# Side-chain swaps in a nanobody against an Hpt domain-containing protein

The surface covered by this nanobody lay on the helices of an Hpt domain-containing protein from *Thalassospira lucentensis*, where leucines and methionines mixed with acidic, polar and small residues.

Target sequence: MGLLDRSRFDEMSSALGKDQFAMLIELLPASYQEERAKILKAIEDKDHETFHRAAHTIKGMAGNMAAEDLAEYARSLETYDGAFDEEVHASIAELDRLNEQTVAAMHAALRG

Starting nanobody: QVQLQESGGGLVQAGGSLRLSCTYSGQTSSIKQLGWFRQAPGKERETVATIIYTDDRTQYADAVKGRFTISRDNAKDTVYLEMNSLKPEDTAVYYCASIGLTDRGQFEFNWGQGTQVTVSS

Backbone model:
């Protein structure tokens, strides 16, 4: 698995068209922040259902963009049933890092 | 599904101005981004301007920066393209488009039918 499956990424860019795919990449940081806010609220409220649904959405977004590492990490959170303690906050920090790296990789890949 | 309807196209002299409107309806709660695209005869369709639905951040093609403005009216479910200092090169069919995101993380693209803008020299 890798940060970005370049073969799959390039196939999707061709199928959608570069303009549509670029539009989608511009959307990703905003959409991620919306789901992240739901995750933080879910942790505050001890709401595993909302936590899982937000992680599921991030997994879906990442998967649709060929971002395998981010999707796999989000998948691990999607099934998390443990306590909302410091370990889960460390996991959210890691999710943030992967999202930032993924966005950067997609922009670089789109340029060439 | 989101339905999009453009209006406001027409014939205008170079240097003139025109305002395009696009109303959106249907599953509008899924919309995350709206944009304007254009296609001139014999050319590929190109991005003109985009706006993030939730925070109104905008981006523009280099060819239109400083001349075109994308904006949105939250109350009317309408996105606008204000076009100033029009040039013959801006002649094209202009399309409104949306990107939506389902609660399962799937992206949805929808397109309007297009509106013709013709800029005479």
């Amino acid at each position: 698995m890798g940060l970005l499956d370049r073969s799959r990424f390039d196939e999707m860019s061709s199928a959608l068209g570069k303009d549509q795919f670029a539009m989608l990449i511009e959307l990703l940081p905003a959409s991620y922040q919306e789901e992240r806010a739901k995750i933080l609220k879910a942790i505050e409220d001890k709401d595993h259902e909302t936590f899982h649904r937000a992680a599921h959405t991030i997994k879906g977004m990442a998967g649709n963009m060929a971002a395998e590492d981010l999707a796999e990490y989000a998948r691990s959170l999607e099934t998390y049933d443990g306590a909302f303690d410091e370990e889960v906050h460390a996991s959210i920090a890691e999710l943030d890092r992967l999202n930032e790296q993924t966005v950067a990789a997609m922009h670089a890949a789109l340029r060439g | 599904q989101v339905q999009l309807q453009e209006s406001g196209g027409g014939l205008v002299q170079a240097g003139g101005s025109l305002r395009l409107s696009c109303t959106y309806s249907g599953q509008t709660s899924s919309i995350k981004q709206l944009g304007w695209f254009r296609q001139a005869p014999g050319k590929e369709r190109e991005t003109v301007a985009t706006i993030i639905y939730t925070d109104d951040r905008t981006q523009y093609a280099d060819a239109v920066k400083g001349r075109f403005t994308i904006s949105r009216d939250n109350a009317k479910d309408t996105v606008y393209l204000e076009m100033n200092s029009l040039k013959p090169e801006d002649t094209a069919v202009y399309y409104c488009a949306s990107i939506g995101l389902t609660d399962r993380g799937q992206f949805e693209f929808n397109w309007g039918q297009g509106t013709q803008v013709t800029v005479s020299s």

Every effect on binding described here was computed, not measured, and reflects how favorably a predicted structure of the interface was judged. Each candidate was compared with the parent sequence, the best design up to that point. Numbering runs sequentially along each chain, not by an antibody scheme, and all swaps were in the binder.

## Arg57→Gly

Arg57 in CDR2 had no assignable contacts, because the starting nanobody could not be placed reliably on the target. Removing its side chain left predicted affinity essentially unchanged. Placement remained uncertain, and the swap was dropped.

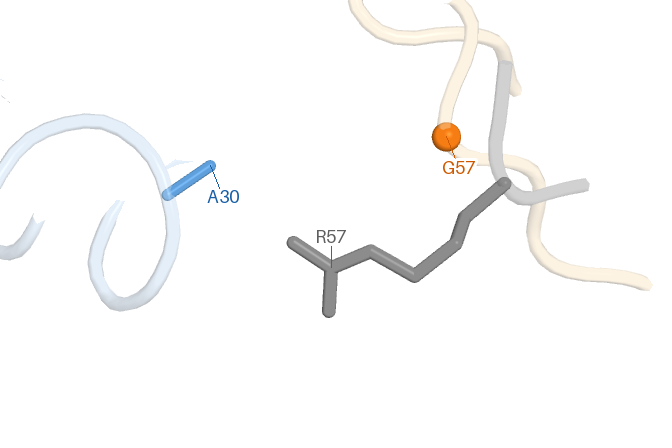
Arg57→Gly is shown with target Ala30, with the old side chain gray, the new one orange and target residues blue. Dashes in these pictures mark polar contacts in a single prediction; some don't hold up in repeat predictions, and the text doesn't count them.

## Thr54→Ser + Gln106→Ala

Thr54 in CDR2 and Gln106 in CDR3 likewise lacked defined partners. This candidate ranked higher and became the parent sequence. A credible pose emerged, with Ser54 hydrogen-bonded to target Glu34 and Ala106 grazing target Asn64. Either smaller side chain may have eased the fit.

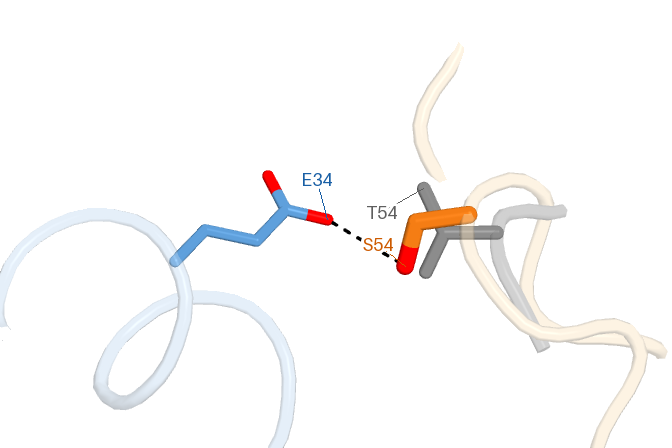
Thr54→Ser is shown with target Glu34.

## Arg57→Lys

Binder Arg57 now brushed target Glu26 and Ala30. With lysine, predicted affinity rose, and the swap was kept. Lys57 retained the positive charge but made no persistent contact, so the interface did not explain the gain.

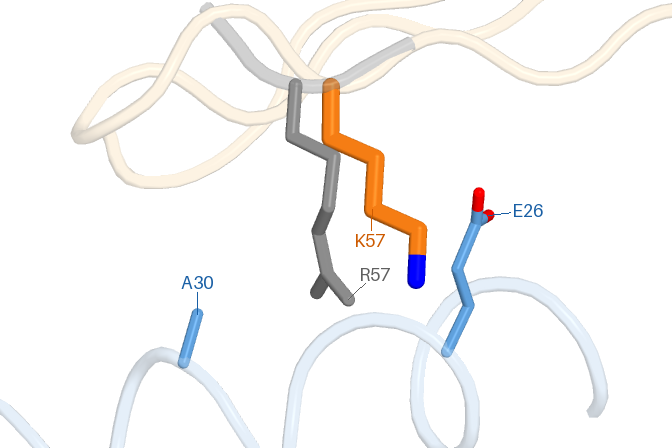
Arg57→Lys is shown with target Glu26 and Ala30.

## Gly35→Val + Ile99→Pro

Gly35 in CDR1 grazed target Met23, while Ile99 in CDR3 rested against target Met23, Leu24 and Leu27. Predicted affinity fell sharply, and the pose became unreliable. Proline may have distorted CDR3, or valine may have crowded a space suited to glycine.

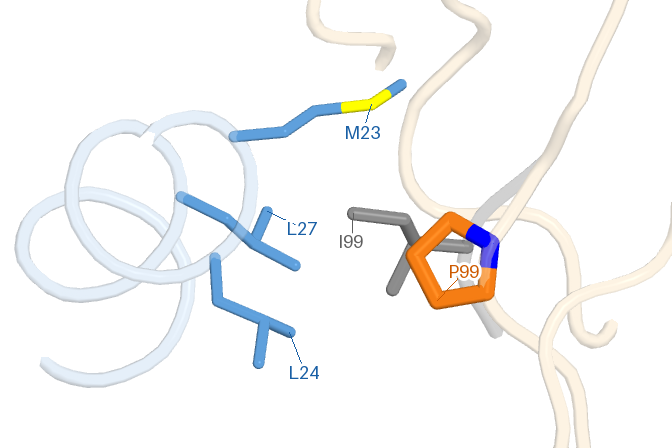
Ile99→Pro is laid onto the parent's pose beside target Met23, Leu24 and Leu27.

## Gly105→Phe

Gly105 in CDR3 hydrogen-bonded through its backbone to target Asn64. The phenylalanine candidate ranked lower. Its backbone kept that bond and its ring covered target His56, Thr57 and Gly60, but binder Ile99 lost its packing against target Leu27, and binder Asp103 its backbone bond to target Thr57. In this parent, accommodating the ring apparently cost more than it returned.

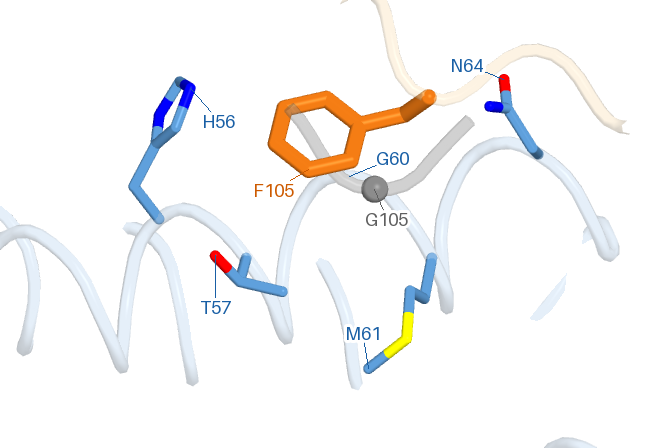
Gly105→Phe is shown with target His56, Thr57, Gly60, Met61 and Asn64.

## Leu101→Pro + Phe109→Tyr

In CDR3, Leu101 lay against target Met61, and Phe109 against target Gln20 and Leu24. The pair was expected to reduce affinity greatly, and no dependable pose remained. Proline's rigid backbone or tyrosine's added hydroxyl could each have disturbed this largely nonpolar packing.

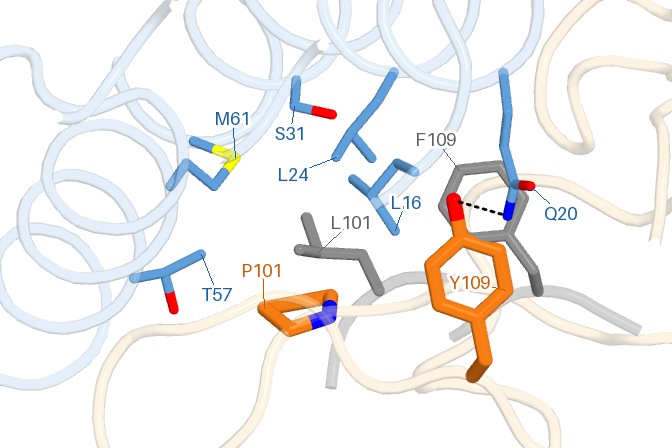
Phe109→Tyr and Leu101→Pro are shown with target Leu16, Gln20, Leu24, Ser31, Thr57 and Met61.

## Gln33→Arg + Leu34→Pro + Ile52→Leu + Ser54→Gly

In CDR1, Gln33 packed against target Met23 and Leu27 and hydrogen-bonded to Glu26, while binder Leu34 skimmed target Met23. In CDR2, Ile52 brushed target Glu26 and Ala30, and Ser54 bonded to target Glu34. The candidate ranked lower and could not be placed with confidence. Lost hydrogen bonds or strain from proline were plausible causes, but no swap was isolated.

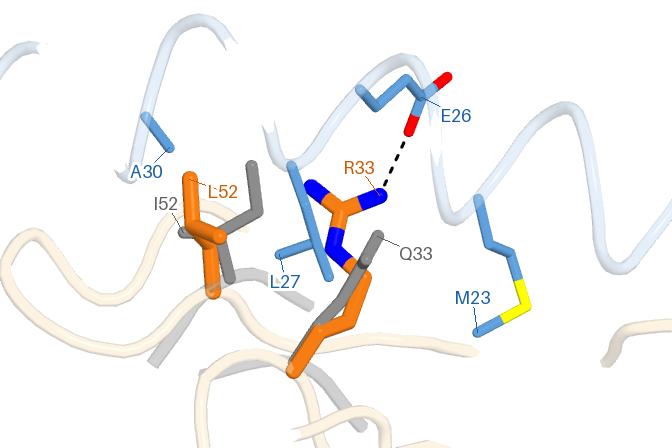
Gln33→Arg and Ile52→Leu are shown with target Met23, Glu26, Leu27 and Ala30.

## Ile52→Val + Leu101→Gln + Asp103→Lys + Ala106→Lys

Ile52 lightly touched target Glu26 and Ala30, Leu101 leaned on target Met61, the Asp103 backbone bonded to target Thr57, and Ala106 grazed target Asn64. Predicted affinity fell steeply, leaving no trustworthy pose. A polar replacement for leucine, added positive charge in CDR3 and a shorter CDR2 side chain could all have contributed.

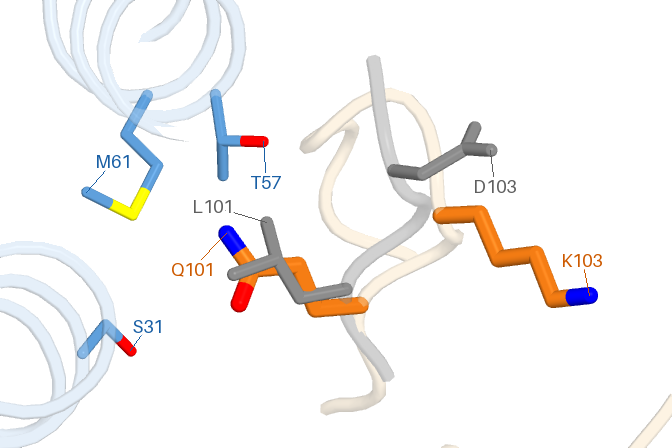
Leu101→Gln and Asp103→Lys are shown with target Ser31, Thr57 and Met61.

## Gly35→Phe + Ile99→Val

Gly35 just reached target Met23, which binder Ile99 covered along with target Leu24 and Leu27. Together the swaps were expected to reduce affinity. The pose was uncertain, and this candidate alone could not distinguish crowding by phenylalanine from lost packing with valine.

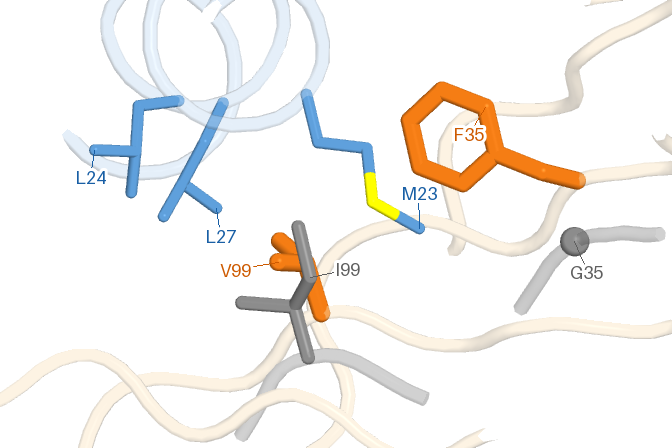
Ile99→Val and Gly35→Phe are shown with target Met23, Leu24 and Leu27.

## Lys32→Arg + Ile99→Gln + Leu101→Gly + Gly105→Ala

Lys32 in CDR1 lay along target Leu27 and formed a salt bridge with Glu34. Binder Ile99 covered target Met23, Leu24 and Leu27, Leu101 met target Met61, and Gly105 bonded to target Asn64. The candidate ranked lower.

The nanobody shifted, losing the salt bridge and the contacts of positions 101 and 105 with those partners. Binder Phe107 also stopped packing against target Leu27. New contacts, including binder Thr102 against target Leu28, apparently did not compensate.

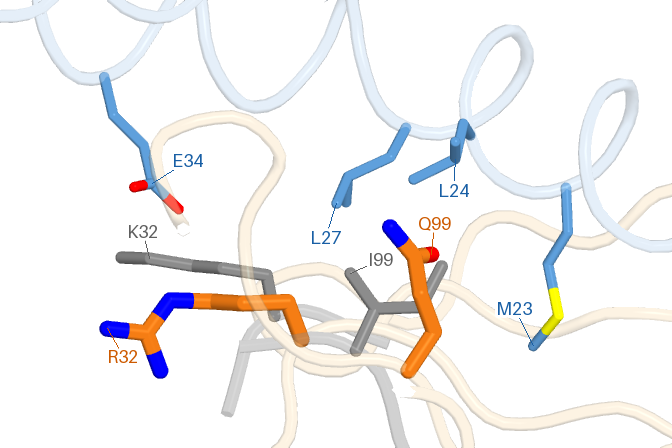
Ile99→Gln and Lys32→Arg are shown with target Met23, Leu24, Leu27 and Glu34.

## Ile99→Val

Ile99, seated on target Met23, Leu24 and Leu27, was shortened by one carbon. Predicted affinity rose, and valine was carried forward. Val99 still packed against target Met23 and Leu27, while binder Gln33 gained a hydrogen bond to the Met23 backbone and binder Ile52 settled against Leu27. The smaller side chain probably let its neighbors approach more closely. This also implicated Gly35→Phe in the earlier pair's decline.

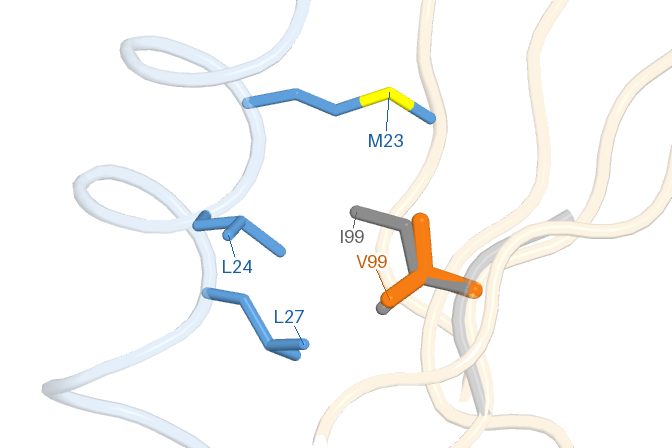
Ile99→Val is shown with target Met23, Leu24 and Leu27.

## Arg104→Ser

Arg104 in CDR3 made only glancing contact with target His56 and Gly60. Serine was expected to enhance affinity and entered the parent sequence. It grazed the same residues and target Thr57. Binder Val99 gained packing against target Leu24, although binder Gln33 and Thr50 lost hydrogen bonds to target Glu26. Shedding a long, scarcely engaged side chain may have helped the loop settle.

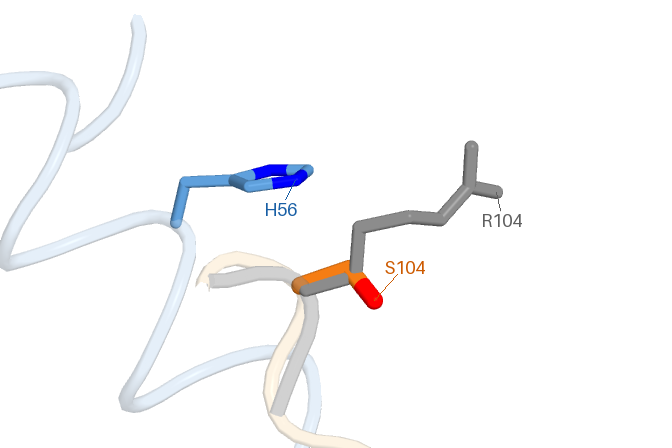
Arg104→Ser is shown with target His56.

## Leu34→Met + Asp55→Asn

Leu34 skimmed target Met23, and Asp55 in CDR2 had no lasting partner. The candidate ranked higher, and both swaps were retained. Met34 remained peripheral, Asn55 brushed target Ala30, and binder Ser54 now packed against target Glu34. Removing a negative charge near that glutamate may have helped, though neither swap was tested alone.

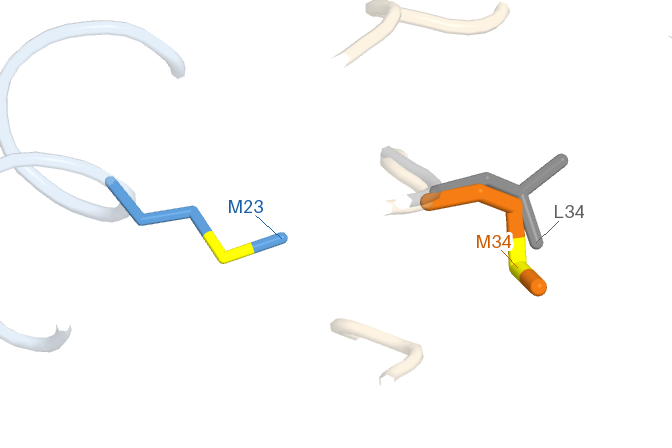
Leu34→Met is shown with target Met23.

## Thr50→Phe + Tyr53→Phe + Gly100→Ile + Gly105→Phe

In CDR2, Thr50 rested on target Met23, and Tyr53 had no stable contact. In CDR3, Gly100 was similarly unengaged, while the Gly105 backbone bonded to target Asn64 and the Met61 backbone. Predicted affinity rose, and all four swaps were kept.

Phe50 spanned target Met23 and Glu26, whereas Phe53 and Ile100 found no steady partner. Phe105 again covered target His56, Thr57 and Gly60 and kept the Asn64 bond, with binder Asp103 again losing its bond to Thr57. Because Gly105→Phe alone had ranked lower, either its value depended on the surrounding sequence or the other swaps outweighed its cost.

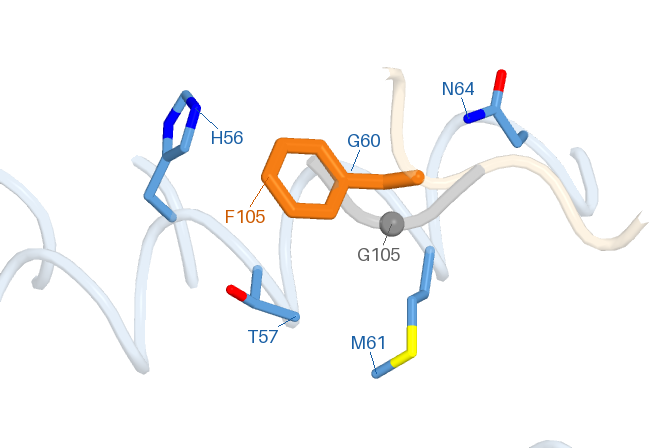
Gly105→Phe is shown with target His56, Thr57, Gly60, Met61 and Asn64.

## Ile52→Val

By now Ile52 packed against target Glu26, Leu27 and Ala30. With valine, predicted affinity fell sharply. Val52 only grazed Leu27 and Ala30, and new packing of binder Gln59 against target Glu26 did not rescue it. Isoleucine's extra carbon seemed necessary to reach the helix.

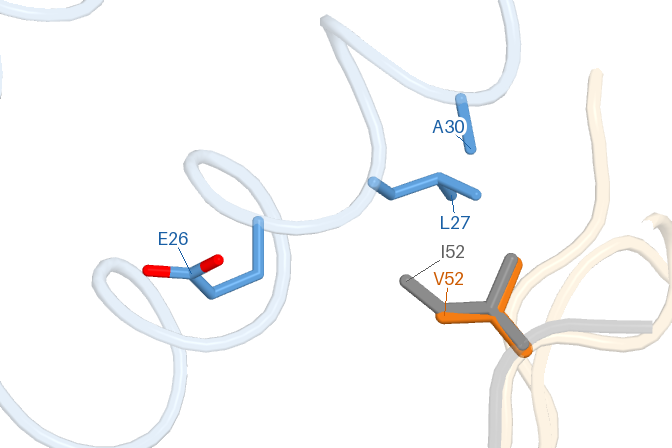
Ile52→Val is shown with target Glu26, Leu27 and Ala30.

## Phe50→Tyr + Val99→Ala + Phe105→Leu + Phe109→Met

Phe50 contacted target Met23 and Glu26, and Val99 target Leu24 and Leu27. Phe105 covered target His56, Thr57 and Gly60, and Phe109 target Leu16, Gln20, Met23 and Leu24. The candidate ranked far lower.

Tyr50, Leu105 and Met109 kept those partners, but Ala99 made only faint contact. Packing also disappeared between binder Thr47 and target Asp19, and between binder Ile52 and target Leu27. Alanine may have been too small, although the other replacements could also have fitted less well.

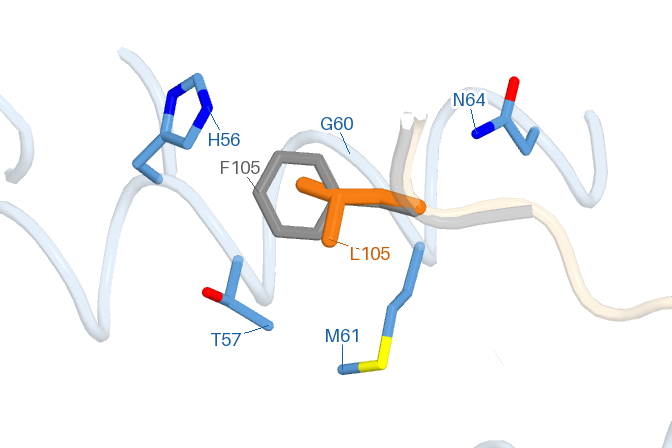
Phe105→Leu is shown with target His56, Thr57, Gly60, Met61 and Asn64.

## The resulting design and what the predictions favored

The best design was the candidate that added Thr50→Phe + Tyr53→Phe + Gly100→Ile + Gly105→Phe. It inherited Met34, Ser54, Asn55, Lys57, Val99, Ser104 and Ala106, ranked far above the start, and had a confidently predicted interface.

Final nanobody: QVQLQESGGGLVQAGGSLRLSCTYSGQTSSIKQMGWFRQAPGKERETVAFIIFSNDKTQYADAVKGRFTISRDNAKDTVYLEMNSLKPEDTAVYYCASVILTDSFAFEFNWGQGTQVTVSS

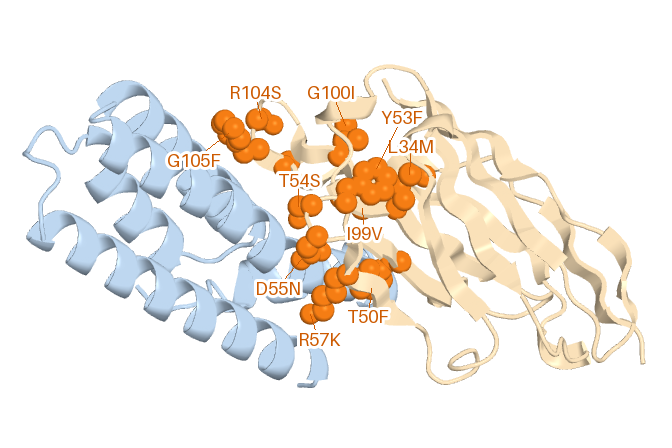
The final complex is shown with the target pale blue, the binder pale orange and side chains differing from the start as orange spheres.

The predictions favored closely fitted nonpolar side chains over target Met23, Leu24 and Leu27: aromatic rings at binder positions 50, 107 and 109, isoleucine at 52 and the smaller valine at 99. Binder Leu101 and Phe107 extended this cover to target Met61, and framework Phe37 and Trp111 lay against target Gln20. Polar anchors joined binder Lys32 to target Glu34, Gln33 to the target Met23 backbone, Thr47 to target Asp19, and the backbone at 104 and 105 to target Asn64.

The predictions disfavored shortening binder Ile52 and, by inference, adding bulk at Gly35. Prolines at 34, 99 or 101 and glutamines at 99 or 101 also appeared best avoided, though they were tested only in combination. A ring at 105 added contact but accompanied higher predicted affinity only alongside other changes.